The target was a ribonuclease inhibitor-like protein from Siluroidei, with the sequence: MPAVQRLYNCGVSDEGCAALTSALRSNPSHLRELNLSDDNVGDSGVKSLPAVLENPLCKLEILGLSDCGVSDEGCAALTSALRSNPSHLRDLDLSCNNVGDSGVKCLSALKDDEHYKLQTLWV

Starting antibody Fv (heavy chain H:, light chain L:, each numbered sequentially): VH: EVKLVESGGGLVKPGGSLKLSCAASGFTFSDFRMSWVRQSPEKRLEWVAEVTRVRGSKYYPDTVTGRFTISRDNAKNILYLEMSSLRSEDTAMYYCTRLYQERIPLRNMDYWGQGTLVTVSA VL: DILLTQSPASLSASVGETVTITCRASENIEKVLAWYQQKQGKSPQLLVYNADSLEEGVPSRFSGSGSDTQFSLKINTLQPEDFGTYYCQHGYSFPRTFGGGTKLEIK

Predicted starting complex, target first:
């Protein structure tokens, strides 16, 4: 099977993110890096990501969402997904977004917990 | 064949304003974050502005916040830096730079223009 | 802000020698460090990214190393075209910052 390990410069919107995640559900096991940074993803687009992230076959290590219009609402969805599949995500970039103290606190708690692979969190 | 060509520098009095331009060619401009880096007469390098590729979000260090505005025109492949309330410490060579990110959060400046000189003197 | 401290500030060496320049970060920046070379009268050029990856076209006598807070640029068998000023730079967070530079001069 051809390995699609890295996706970046996708040029997606929230609707494009939903289409991307729908496509990834059928074949998530080779993807290691997903960089949606600088795209118009929004909280709406971020909420489609759990469908892939929660899949136990998903071994994504690196997720880039810098400057994607994400708020605490999007952070809550990501936190919930990571609790459901804690073993692989290592780096999460949420810099350049509108993430408040509550979003930072929830995600930082995952980073501090030894049961999660999350090592680096940019906010 | 990436090419970045700055213009708009010159001599200006303190308190004055200038607008710098950077014409980009040889790459898909809208796929990259762009930045401005300045070099002082003492050869110190300082990152002074960054703009994201699609959303156009803008970031600055405290040294220039409120005085400098970065902007981009993706249709014309031009990056701008509007500078106001200029001070003697703003005297520098101003470089247009391209930021390449294949991995997060790596933001290296893989191409630099030749620079345009801004001199702020009474 | 993350401070990058370069050592030495200047260095004199002869063609054919091997030199090492260091960059220390005030915080852990993983491998998010780049090295630039600036020759007299020219703009900076990227040499190394991700601490140890050579930019295309850079001679193999250059090598970068390090992680976290300690980084080095090594230049084996110096050539006449290697003299100039070297800067480290991090892109780990805002603001992006540069080291103070290391001027490499002919002995």
């Amino acid at each position: 099977m051809p390995a699609v390990q890295r996706l970046y410069n996708c040029g997606v919107s929230d609707e494009g993110c939903a289409a991307l995640t729908s496509a990834l559900r059928s074949n998530p096991s080779h993807l290691r890096e997903l960089n949606l940074s600088d795209d118009n993803v929004g909280d709406s687009g971020v909420k489609s990501l759990p469908a892939v992230l929660e899949n136990p076959l998903c071994k994504l290590e690196i997720l880039g969402l810098s400057d994607c219009g994400v708020s605490d609402e999007g952070c809550a969805a990501l936190t919930s997904a990571l609790r459901s599949n804690p073993s692989h995500l290592r780096d999460l970039d949420l810099s350049c977004n509108n993430v408040g103290d509550s979003g930072v606190k929830c995600l930082s708690a995952l980073k501090d917990d030894e049961h999660y692979k999350l090592q680096t969190l940019w906010v | 064949e990436v090419k970045l060509v700055e213009s708009g520098g010159g001599l200006v009095k303190p308190g004055g304003s200038l607008k710098l331009s950077c014409a980009a060619s040889g790459f898909t401009f809208s796929d990259f974050r762009m930045s401005w880096v300045r070099q002082s007469p003492e050869k110190r390098l300082e990152w002074v502005a960054e703009v994201t590729r699609v959303r156009g979000s803008k970031y600055y260090p405290d040294t220039v916040t409120g005085r400098f505005t970065i902007s981009r025109d993706n249709a014309k492949n031009i990056l701008y830096l509007e500078m106001s309330s200029l001070r003697s410490e703003d005297t520098a060579m101003y470089y247009c730079t391209r930021l390449y990110q294949e991995r997060i959060p790596l933001r290296n400046m893989d191409y630099w223009g030749q620079g345009t000189l801004v001199t702020v003197s009474a | 802000d993350i401070l990058l401290t370069q050592s030495p500030a200047s260095l004199s060496a002869s063609v054919g020698e091997t030199v090492t320049i260091t960059c220390r970060a005030s915080e852990n920046i993983e491998k998010v460090l780049a090295w630039y070379q600036q020759k007299q009268g020219k703009s900076p050029q990227l040499l190394v990214y991700n601490a140890d990856s050579l930019e295309e076209g850079v001679p193999s006598r250059f090598s970068g190393s390090g992680s976290d807070t300690q980084f080095s640029l090594k230049i084996n068998t110096l050539q006449p075209e290697d003299f100039g000023t070297y800067y480290c730079q991090h892109g780990y967070s805002f603001p992006r910052t540069f080291g103070g530079g290391t001027k490499l001069e002919i002995k």

All structures and binding effects described here were predicted by computation, and none was measured in a laboratory.

## Round 1: H:T52K

Predicted affinity after H:T52K stood far below that of the running best, the starting design. In CDR-H2, H:Thr52 had hydrogen-bonded to and rested against Asp67, in a target loop. With lysine, the complex could not be modelled reliably. Although its charge complements aspartate, lysine was probably too long to replace a short, close-fitting hydroxyl side chain.

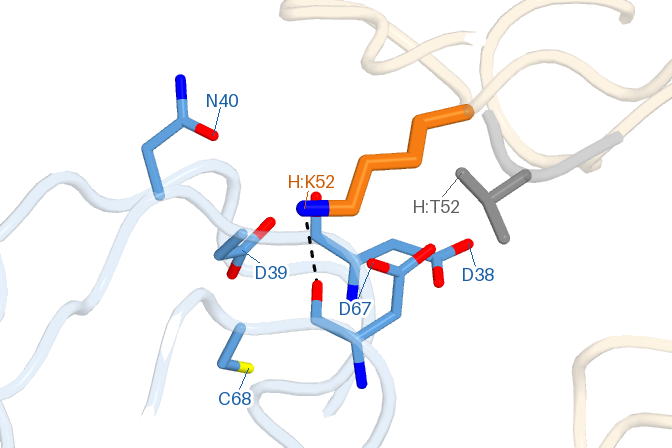
H:T52K near target Asp38 and Asp67, with the old side chain gray, the new one orange and target residues blue. Throughout, dashed lines are the polar contacts of just the one model drawn; the text counts only contacts that most of the models share.

## Round 2: H:I104R

Against the running best, H:I104R likely lost on binding. H:Ile104, in CDR-H3, had lain across Asn35, Ile62, Gly64 and Asp93 on the target's strands. Arginine kept the Ile62 contact and formed a salt bridge with Asp91, but approached the like-charged Arg90, while H:Glu102 lost its bridge to target Arg6. The new ion pair apparently could not repay these costs.

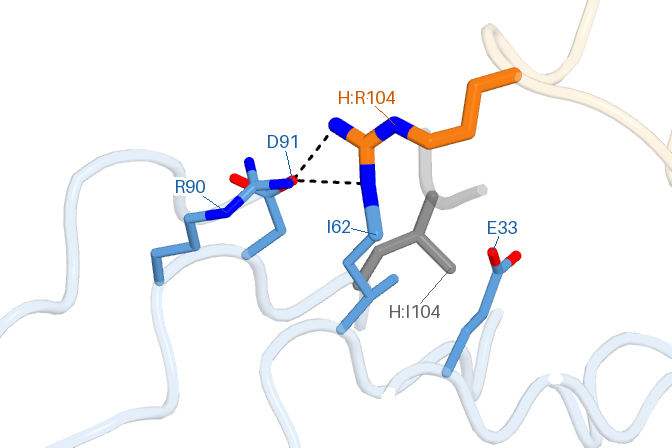
H:I104R with target Ile62, Arg90 and Asp91, the old binder overlaid on the new pose.

## Round 3: H:V54K

H:V54K, placed in the running best, seemed unfavorable to predicted binding. H:Val54 of CDR-H2 had only grazed target Asp38 and Asn40. Lysine brushed Asp38 without forming a salt bridge. Elsewhere, H:Arg107 gained a hydrogen bond to target Ser95 and L:Glu30 lost one to Thr120, leaving no clear explanation.

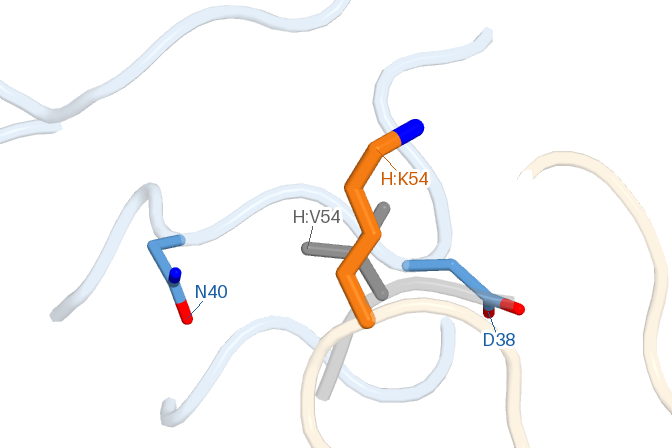
H:V54K beside target Asp38 and Asn40.

## Round 4: H:R55T

The H:R55T variant gained affinity in the prediction and became the running best. H:Arg55 had formed a salt bridge with target Asp67, hydrogen-bonded to Asn40 and touched Cys68. Threonine instead hydrogen-bonded to Asp67 through both backbone and side chain.

Its CDR-H2 neighbors adjusted too. H:Thr52 reached target Cys96, and H:Arg53 traded its bonds to Ser37 and Asp39 for a backbone hydrogen bond to Asp67. The shorter residue may have let the loop settle around Asp67, outweighing the lost salt bridges.

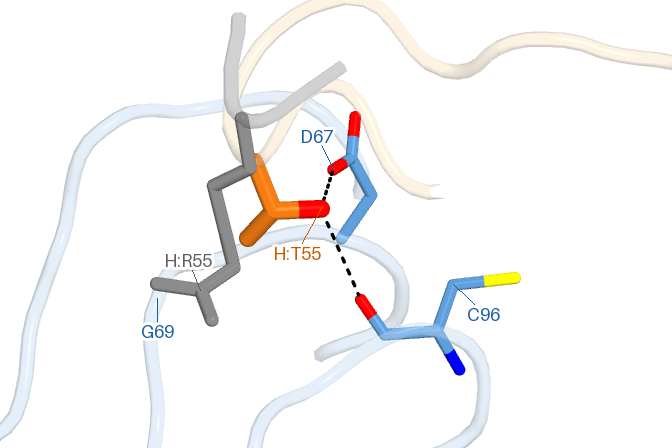
H:R55T with target Asp67, Gly69 and Cys96, the old binder overlaid on the new pose.

## Round 5: H:P105V

The H:P105V mutant was expected to bind about as well as the running best, and was not adopted. H:Pro105 in CDR-H3 had leaned on target Trp122. Valine, also small and nonpolar, kept that contact and added Asp93. Losses elsewhere, including the hydrogen bond from H:Tyr100 to target Asn9, may have offset the addition.

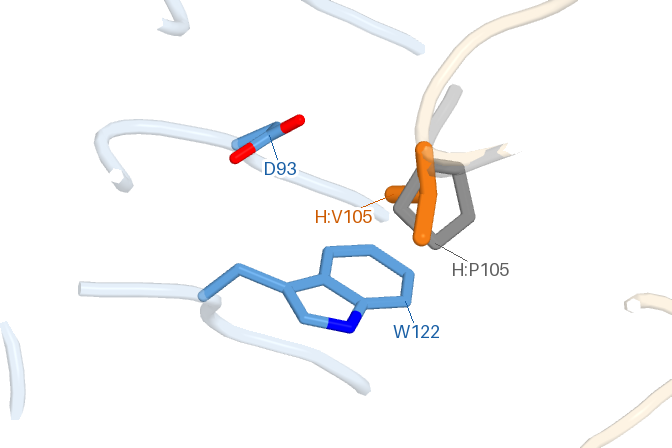
H:P105V beside target Asp93 and Trp122.

## Round 6: H:R53K and L:G91V

Together, H:R53K and L:G91V left the antibody a stronger predicted binder, and both entered the running best. H:Lys53 reproduced the arginine's contacts, lying against target Asp38 and hydrogen-bonding to its backbone while its own backbone bonded to Asp67. Neither glycine nor valine at L:91, in CDR-L3, touched the target consistently.

H:Ile104 gained contact with target Trp122, and H:Arg33 ceased to press against Asp38. These shifts did not clearly explain the gain, and neither mutation could be credited alone.

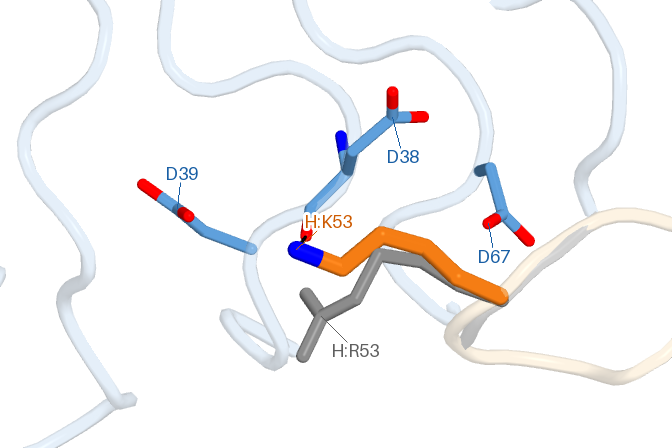
H:R53K near target Asp38, Asp39 and Asp67.

## Round 7: H:R33N

Computed affinity after H:R33N fell far below that of the running best. From CDR-H1, H:Arg33 had made a salt bridge with target Asp38 and a hydrogen bond to Ser66. The mutant yielded no dependable binding arrangement. Asparagine can donate hydrogen bonds, but presumably lacked the reach and charge these acidic loops favored.

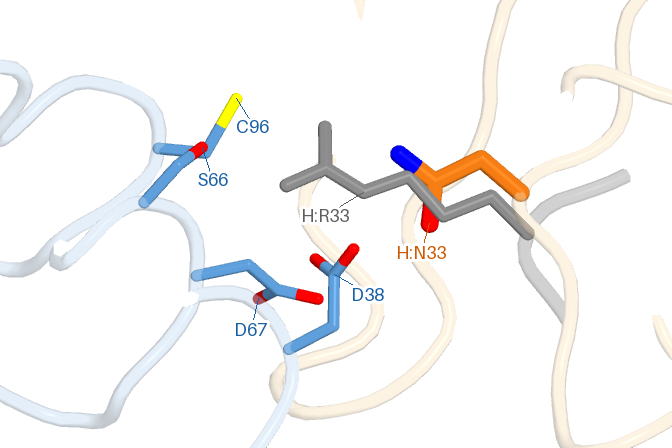
H:R33N with target Asp38, Ser66, Asp67 and Cys96.

## Round 8: H:Y59L and L:Y92L

The pair H:Y59L and L:Y92L likely lost to the running best on binding. At H:59, in CDR-H2, leucine preserved the tyrosine's contact with target Cys96, which H:Thr55 and H:Ser57 now also reached. In CDR-L3, L:Tyr92 had rested on target Trp122 and bonded to it through its backbone, whereas leucine made no lasting contact. That loss was the more obvious suspect, though the pair could not establish it.

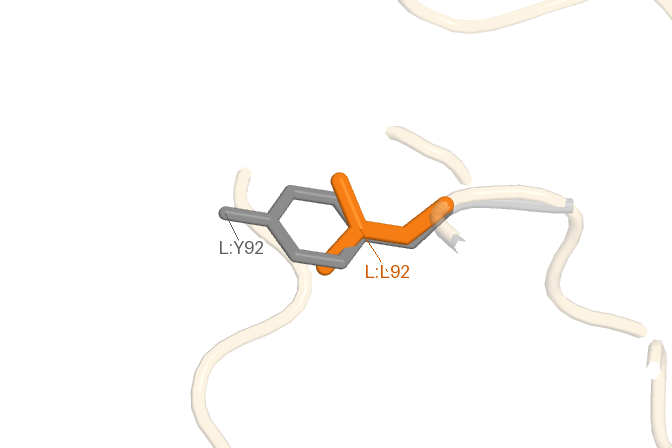
L:Y92L, the old binder overlaid on the new pose, with no target residue near enough to draw.

## Round 9: H:K53A

In the model, H:K53A appeared unfavorable to binding. Alanine retained the backbone hydrogen bond to target Asp67 but gave up both of lysine's contacts with Asp38. H:Ile104 also moved off target Asp91 and Asp93 and engaged Tyr8. Position H:53 seemed to need a long hydrogen-bond donor, which both lysine and arginine had supplied.

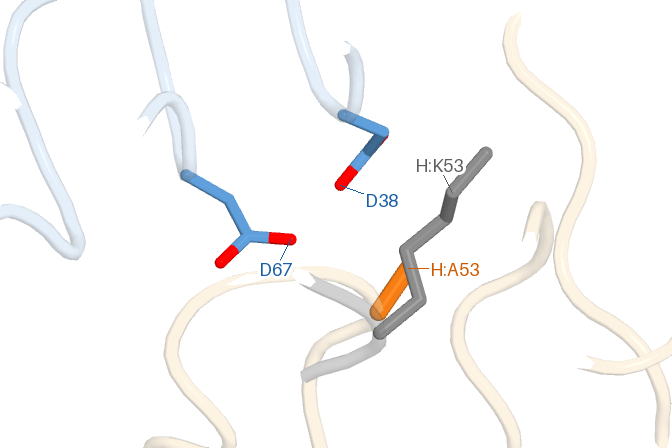
H:K53A beside target Asp38 and Asp67.

## Round 10: H:Tyr59 retained with L:Y92L

The single L:Y92L variant lost much of its predicted affinity relative to the running best. Leucine again failed to hold target Trp122, and H:Ile104 lost contact with Asp91, Asp93 and Trp122. The aromatic ring probably steadied this part of the interface as well as covering the tryptophan. The milder loss in round 8 suggested that H:Y59L had partly compensated.

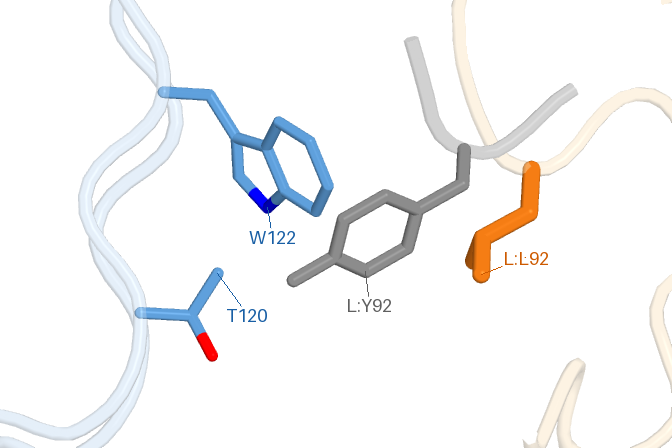
L:Y92L near target Thr120 and Trp122.

## Round 11: H:R33L and H:K53R

The mutant carrying H:R33L and H:K53R was expected to bind far less avidly than the running best. No trustworthy complex emerged. Leucine could supply neither the salt bridge from H:Arg33 to target Asp38 nor its hydrogen bond to Ser66. Since arginine at H:53 had earlier made the same contacts as lysine, H:R33L was the likelier cause.

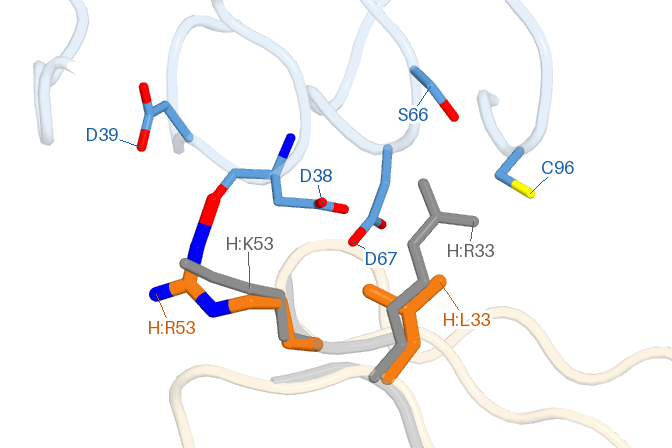
H:R33L and H:K53R with target Asp38, Asp39, Ser66 and Asp67.

## Round 12: H:R107N

H:R107N left the antibody a weaker predicted binder than the running best. H:Arg107 of CDR-H3 had shared the partners of H:Arg33, forming a salt bridge with target Asp38 and a hydrogen bond to Ser66. The shorter, neutral asparagine made no persistent contact, and H:Ile104 slipped off target Trp122. One arginine at this site apparently could not do the work of two.

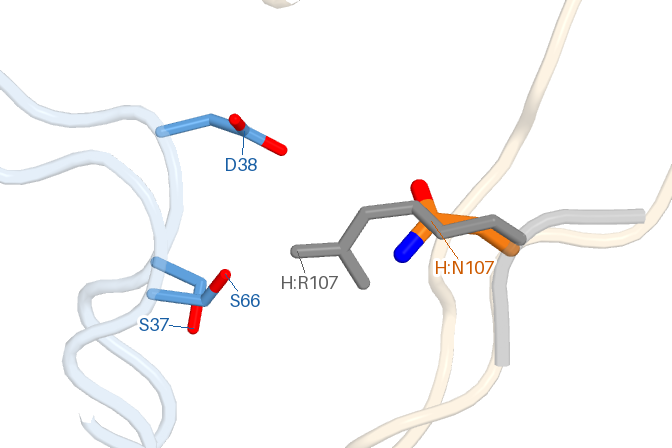
H:R107N near target Ser37, Asp38 and Ser66.

## Round 13: H:R33L and H:K53W

Modelled affinity after H:R33L and H:K53W stood far below that of the running best, and the antibody could not be placed with confidence. The pair removed two basic side chains that had engaged target Asp38. Tryptophan's bulk may have contributed, but every variant lacking H:Arg33 had fared similarly, so its own effect remained unknown.

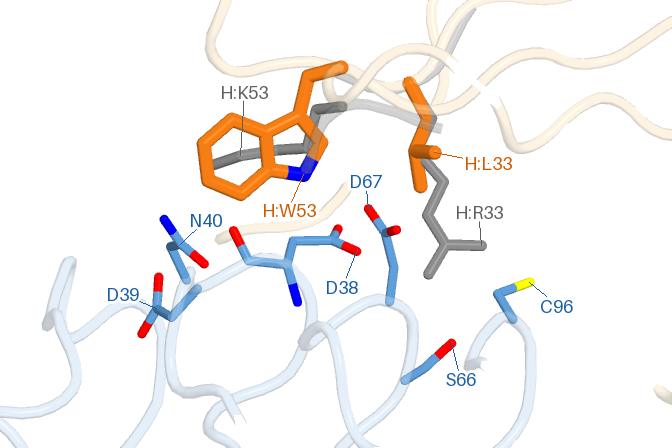
H:R33L and H:K53W laid onto the earlier pose, with target Asp38, Ser66 and Asp67.

## Round 14: H:V54S

Against the running best, H:V54S likely lost heavily on binding. Once peripheral, H:Val54 now nestled against target Asp38, Asp39, Asn40 and Asp67, with a backbone hydrogen bond to Asp67. Serine touched only Asp38 and bonded to its backbone, while H:Lys53 lost its own bond to that backbone. Together with the earlier lysine result, this suggested that valine's compact, branched shape mattered more than polarity.

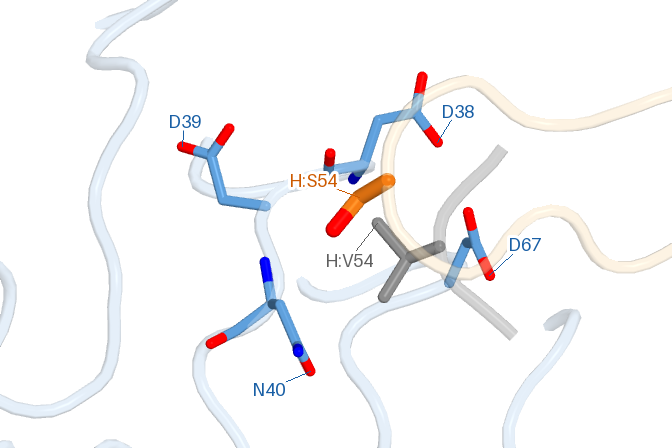
H:V54S among target Asp38, Asp39, Asn40 and Asp67.

## Round 15: H:T55I and H:I104L

Placed together in the running best, H:T55I and H:I104L seemed strongly unfavorable to predicted binding, and no credible pose was found. Isoleucine lacked the hydroxyl that H:Thr55 had offered target Asp67. Leucine shifted the branch point of H:Ile104, which had fitted against target Ile62, Gly64, Asp91, Asp93 and Trp122. Either change, or both, could have been responsible.

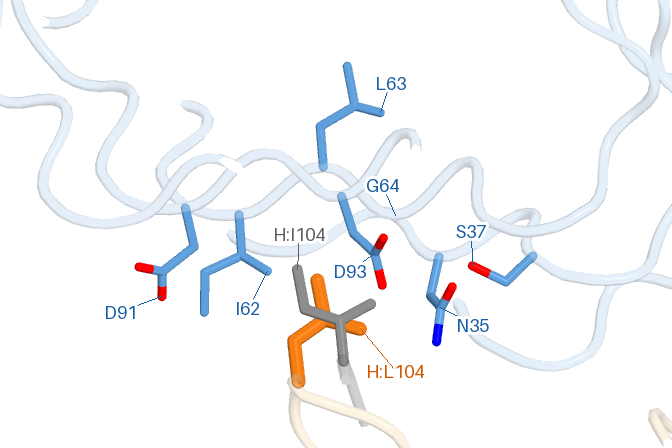
H:I104L near target Ile62, Gly64, Asp91 and Asp93.

## The final design and the target's preferences

The best design overall came from round 6 and carried H:R53K, H:R55T and L:G91V. It had a confidently modelled interface and was predicted to bind far better than the starting design.

Final sequence: VH: EVKLVESGGGLVKPGGSLKLSCAASGFTFSDFRMSWVRQSPEKRLEWVAEVTKVTGSKYYPDTVTGRFTISRDNAKNILYLEMSSLRSEDTAMYYCTRLYQERIPLRNMDYWGQGTLVTVSA VL: DILLTQSPASLSASVGETVTITCRASENIEKVLAWYQQKQGKSPQLLVYNADSLEEGVPSRFSGSGSDTQFSLKINTLQPEDFGTYYCQHVYSFPRTFGGGTKLEIK

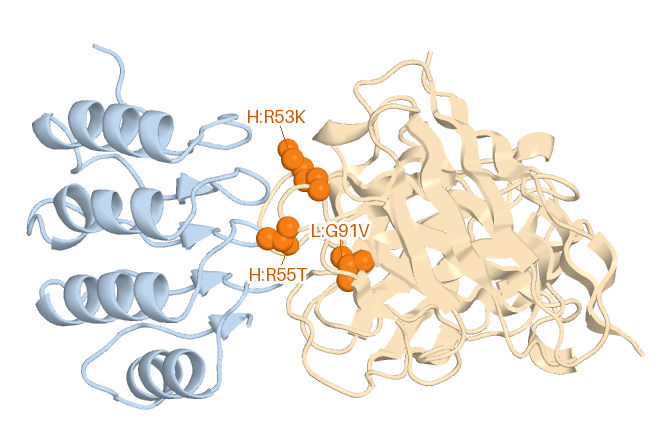
The final complex, with the target pale blue, the binder pale orange and side chains differing from the start as orange spheres.

On the target's loops, the predictions favored arginines at H:33 and H:107 to engage Asp38 and Ser66, and a long basic residue at H:53 to reach the Asp38 backbone. Around Asp67 they favored compact residues: threonines at H:52 and H:55 for hydrogen bonding, and valine at H:54 for fit. On the strands, they favored isoleucine at H:104, aromatic tyrosine at L:92 against Trp122, and either proline or valine at H:105.

The predictions argued against replacing either arginine with a neutral residue, trimming H:53 or H:54, or giving up the ring at L:92. They also disfavored adding positive charge simply because aspartates lay nearby: long basic side chains at H:52, H:54, H:55 and H:104 all fared worse than shorter, uncharged ones.